# Side-chain replacements in a minibinder against a DUF3800 protein

The target was a bacterial DUF3800 domain-containing protein.

Target sequence: MAERLNLHIDETGNQDLSEGRYLVAVVLHDHSADIEDAIARYRARLSEAGLPDVPFHGKDLLHGNEGYANVSPGDRKRLLTQLSRFVRELPISFFALRYDGATVHNRNELEARLRRDLALLIFDSLSYFQAFDAIAVYYDNGQGAVSAALHDALDFVLAKNVADYRHADPNARRLLQVADYVCTVLRVSEDYDAGRQSRTHERFFGNRRNFTQSFKKQLDRKAFA

Starting binder sequence: SVEYMLKELLKKRMKLMEVFNALFKEVIKKPEKKRKLGLRAARALFRKAVDAFQLMESIARNGLMGYEELMKLADNYIEEFEEEMREIREAVS

Every structure and outcome here came from computation, with nothing measured at the bench.

## Around target L126, F123 and F156

Trial 1 made the replacement N21W in the binder's first helix, and predicted affinity was lower. The asparagine had only grazed target L126 and Q130. The tryptophan could not be placed reliably, so the cause stayed unclear. The starting design remained the parent, the best design so far, on which the next trial was built.

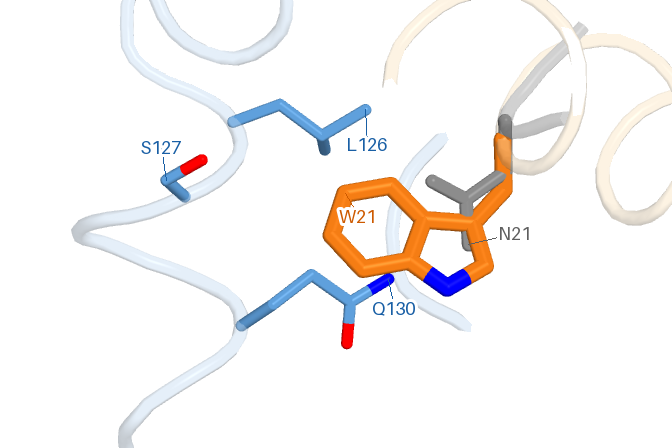
N21W is shown beside target L126, S127 and Q130, with the old side chain gray, the new one orange and target residues blue. Dashes in these pictures mark polar contacts in a single prediction; some don't hold up in repeat predictions, and the text doesn't count them.

Trial 2, A42M+A49I in the second helix, ranked far higher and became the parent. Both alanines had scarcely reached the target. M42 still only brushed target F123, but I49 packed against target F156. Elsewhere, binder F20 met target F123, binder N21 hydrogen-bonded to the backbone of target V157, and binder E57 formed a salt bridge with target R115. Binder M17 and F53 lost their packing on target V157 and F156, respectively. Larger nonpolar side chains plausibly filled the interface better, though neither replacement was tested alone.

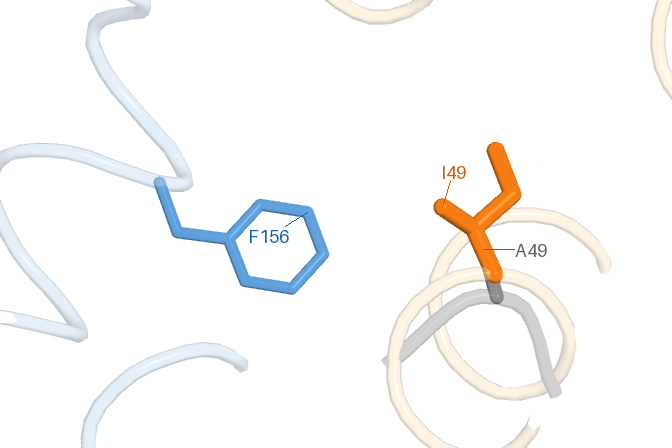
A49I is shown with target F156.

## Target R116 and the binder's first helix

In trial 3, D51L was computed to be unfavorable and was dropped. This second-helix aspartate had formed a salt bridge with target R116, whereas leucine simply rested against it. Binder Q54 gained a hydrogen bond and packing with that arginine, and binder R47 no longer held a like charge near it. Those changes apparently did not make up for putting a nonpolar group beside a charge.

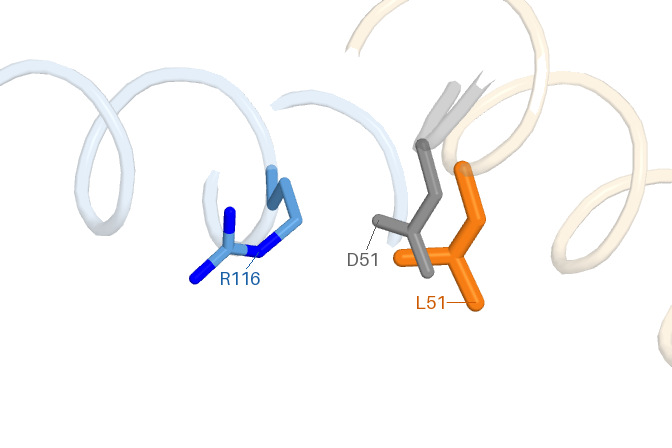
D51L is shown with target R116.

Trial 4 combined M17F+F24E, and predicted affinity was far lower. In the parent, M17 lay against target F156 and A159, and F24 against target F123 and L126. Neither new side chain had a dependable position. A rigid ring at 17 or a charge at 24 could each have disturbed this nonpolar packing, and the pair was discarded.

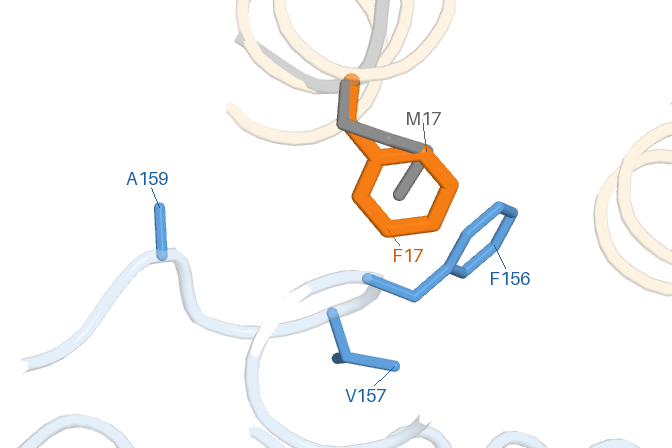
M17F is shown with target F156, V157 and A159.

Trial 5, E18Q, ranked higher and was carried forward. Glutamate and glutamine alike only skimmed target A159, a loop residue, although binder M14 now packed against it. Removing a negative charge may have helped the first helix settle by the loop, but the contacts at position 18 did not themselves explain the gain.

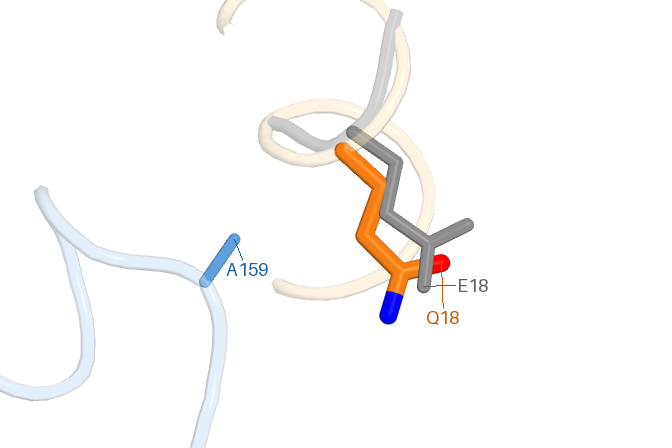
E18Q is shown with target A159.

With I28Q, trial 6 was expected to reduce affinity, so the parent stood. Isoleucine had made only glancing contact with target S127. Glutamine hydrogen-bonded to that serine, and binder F24 gained packing on target F123. These contacts left the loss unexplained, though in general a new hydrogen bond must repay the cost of displacing water from both partners.

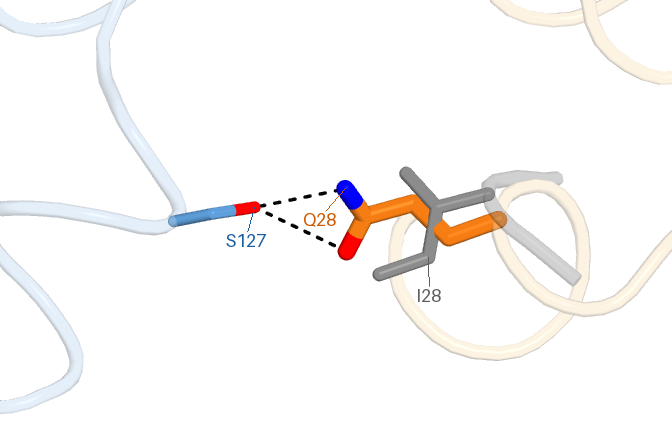
I28Q is shown with target S127.

## The hydrophobic center and its polar borders

Trial 7, F46Y+Q54V, ranked far lower and was set aside. Tyrosine kept the phenylalanine's contacts with target A119, L120, F123, F156 and V157, but brought a hydroxyl into that nonpolar patch. Valine lost the glutamine's hydrogen bond to the backbone of target A112 and hardly reached target R115. Binder M14 and M17 also stopped packing on target A159. Either a buried hydroxyl or the missing bond could have been costly.

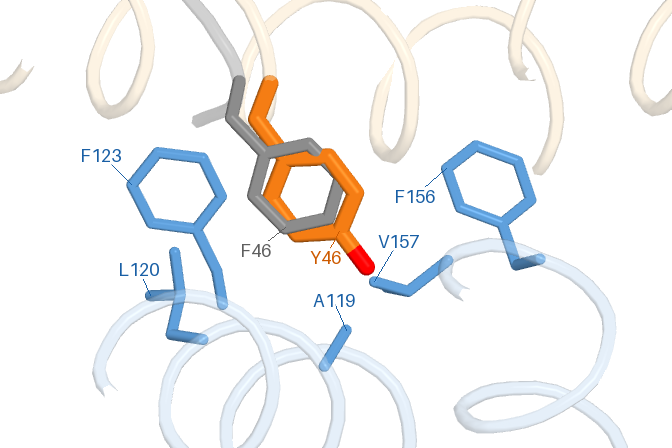
F46Y is shown among target A119, L120, F123, F156 and V157.

In trial 8, D51Q left predicted affinity about the same and was not kept. In this parent the aspartate was only marginally in touch with target R116, and glutamine made no lasting contact. Taken with D51L, this suggested that staying polar mattered more here than carrying a negative charge.

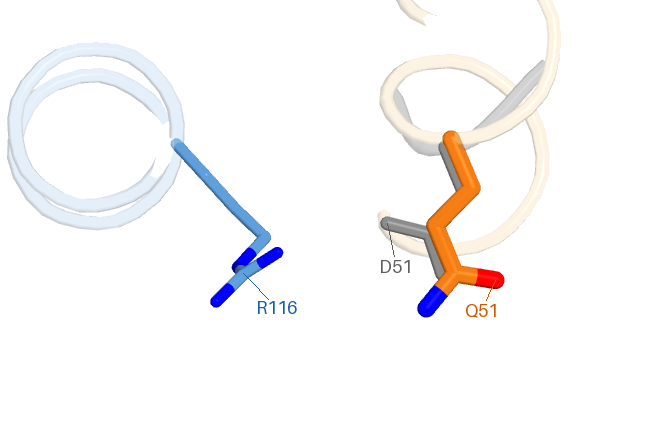
D51Q is shown with target R116.

Trial 9 introduced N21L, which was computed to be unfavorable. The parent's asparagine hydrogen-bonded to the backbone of target V157 and L158. Leucine, whose side chain cannot make such bonds, leaned on target L126 instead, while binder M14 and M17 lost their packing on target A159. With tryptophan also ranking lower, the site seemed to prefer a small polar side chain, and N21 stayed.

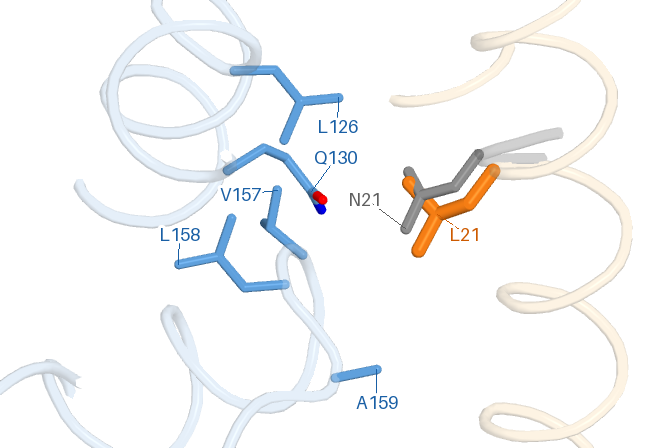
N21L is shown with target L126, Q130, V157, L158 and A159.

For trial 10, F46L, predicted affinity was higher, giving a new parent. Leucine kept the contacts with target L120 and F123 but gave up those with target A119, F156 and V157. Meanwhile, binder F24 and M42 packed onto target F123 and binder N21 gained a hydrogen bond to target Q130, although binder M14 lost its packing on target A159. The smaller side chain may have let its neighbors sit closer, which would also fit the result with the bulkier tyrosine.

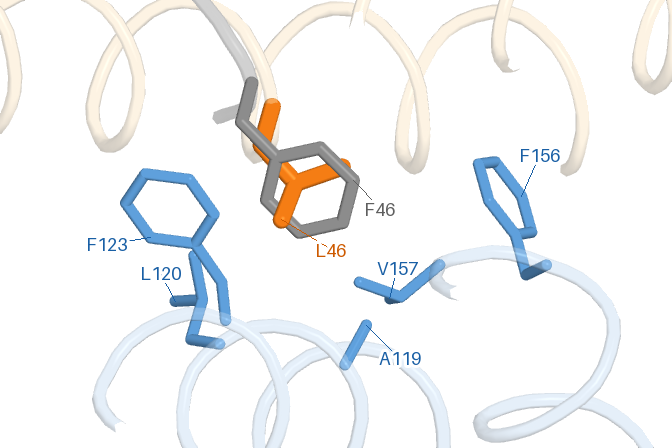
F46L is shown among target A119, L120, F123, F156 and V157.

Trial 11, F24N+L46F, ranked far lower, and the parent was retained. F46 regained its broad contacts, while N24 only grazed target F123 and L126, where the ring had packed. Binder N21 lost its bond to target Q130, and binder M42 and R43 lost packing on target F123 and L120, respectively. Undoing the previous replacement presumably explained part of the drop, and removing the ring at 24 probably added to it.

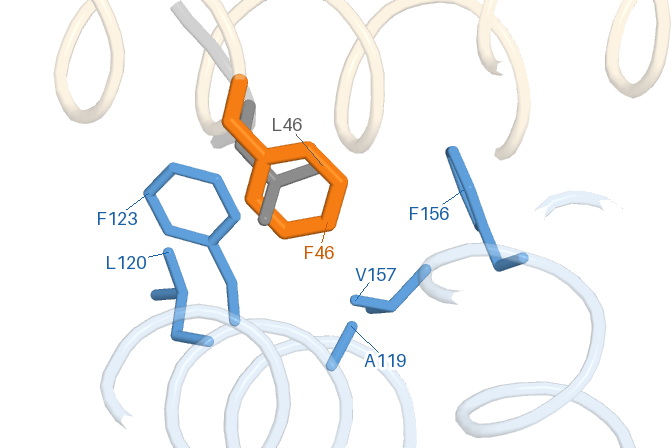
L46F is shown among target A119, L120, F123, F156 and V157.

## The edges near target S127 and A112

Trial 12 paired F24Y+L39I and ranked about level with the parent. Tyrosine preserved the packing on target F123 and L126 and added a hydrogen bond to target S127. In the second helix, I39 settled against target F123, which leucine had only brushed. The extra contacts brought no clear predicted benefit, and neither replacement was kept.

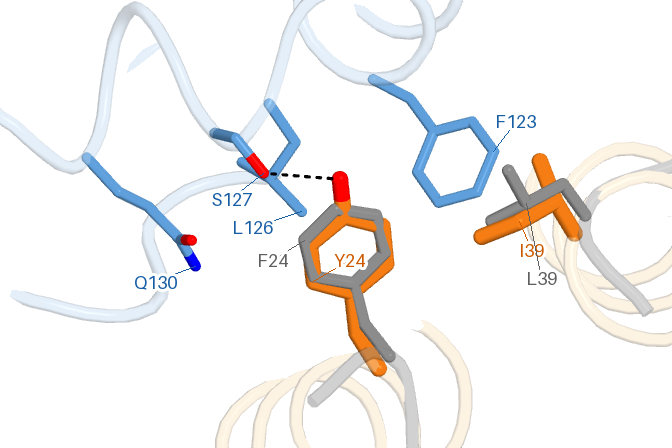
F24Y+L39I is shown with target F123, L126, S127 and Q130.

In trial 13, Q54M was computed to be roughly neutral and was not adopted. Methionine gave up the hydrogen bond to the backbone of target A112 but packed on both A112 and R115 of the target. Binder F53 met target F156, and target R115 gained a salt bridge with binder E57 along with a nearby like charge from binder R13. The gains and losses may have canceled.

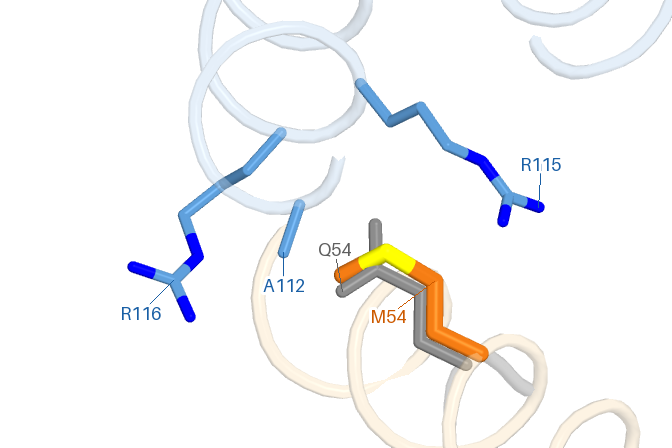
Q54M is shown with target A112, R115 and R116.

Trial 14 tested F24Y alone, and predicted affinity was essentially unchanged. The ring still lay on target F123 and L126, now with hydrogen bonds to the side chain and backbone of target S127. Aromatic packing therefore seemed to be what counted, with the hydroxyl merely tolerated. The parent kept F24.

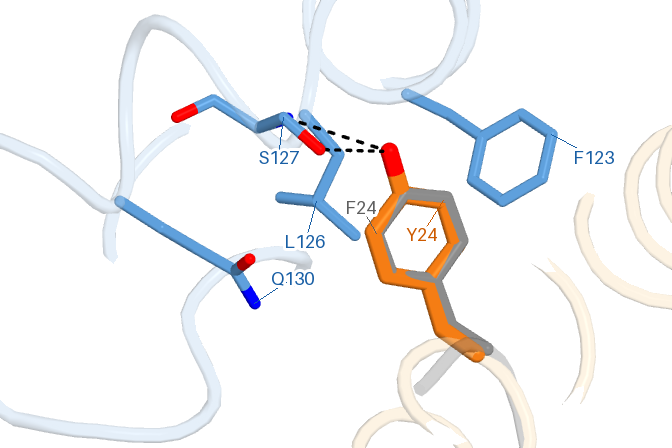
F24Y is shown with target F123, L126, S127 and Q130.

## The middle of the first helix and the second helix's polar edge

Trial 15, V19E, ranked about the same and was not carried forward. Neither valine nor glutamate made a persistent contact with the target, which probably explained why a new charge mattered so little.

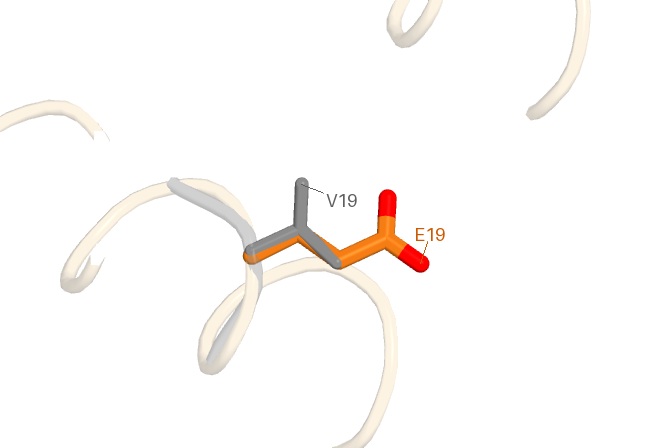
V19E is shown with no target residue near enough to draw.

Trial 16, M17L+D51Q, was expected to reduce affinity sharply and was rejected. Leucine still met target F156 but lost methionine's contact with target A159. Q51 gave up the salt bridge to target R116, and binder M14 came away from target K160. The earlier neutral result for D51Q pointed toward M17L, but only tentatively, since that earlier parent had lacked the salt bridge.

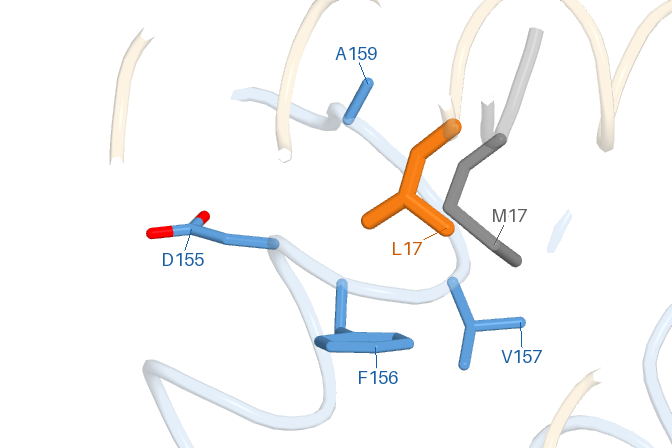
M17L is shown with target D155, F156, V157 and A159.

In trial 17, M17V+Q54H ranked far lower, leaving the parent in place. Valine retained contact with target F156 and A159. Histidine packed on target A112 and R115 without the glutamine's backbone hydrogen bond, and binder N21 lost its bond to target Q130. A short, branched valine may have suited the helix and the interface less well than flexible methionine, but its effect could not be separated from the histidine's.

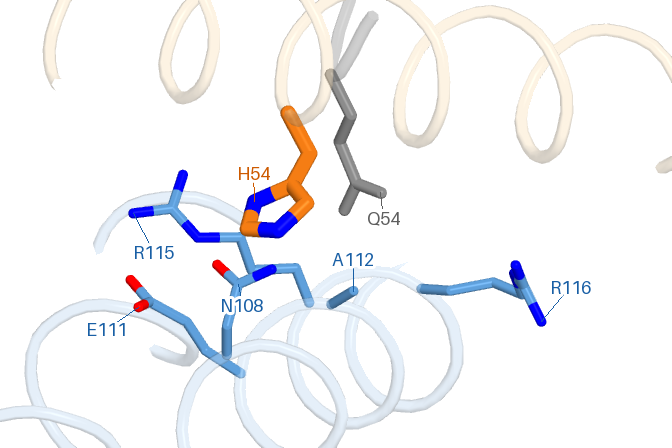
Q54H is shown with target N108, E111, A112, R115 and R116.

## The interface as a whole

The best design was the one from trial 10. It carried E18Q+A42M+F46L+A49I and ranked far higher than the start.

Final binder sequence: SVEYMLKELLKKRMKLMQVFNALFKEVIKKPEKKRKLGLRAMRALLRKIVDAFQLMESIARNGLMGYEELMKLADNYIEEFEEEMREIREAVS

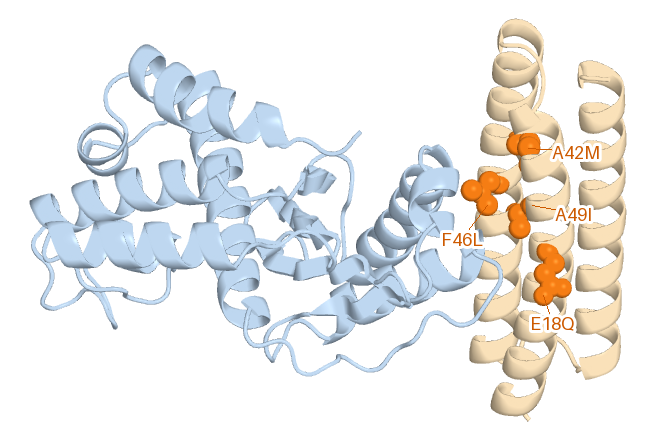
The final complex is shown with the target pale blue, the binder pale orange and the side chains that differ from the start as orange spheres.

The predictions favored a nonpolar center, with binder F20, F24, M42 and L46 around target F123, and binder M17, I49 and V50 against target F156. Leucine was preferred to phenylalanine at 46, either phenylalanine or tyrosine served at 24, and M42 with I49 outranked a pair of alanines. Methionine looked safest at 17, although it was only ever replaced alongside another residue.

Around that center, the predictions favored glutamine over glutamate at binder position 18, a hydrogen-bonding asparagine at 21, a polar residue at 51, and glutamine or methionine at 54. Binder R13 and R43 formed salt bridges with target D152 and D124, respectively, but were never varied. The predictions argued against bulky nonpolar residues at 21, leucine at 51 and glutamine at 28, and less certainly against tyrosine at 46 or trading the ring at 24 for a polar side chain.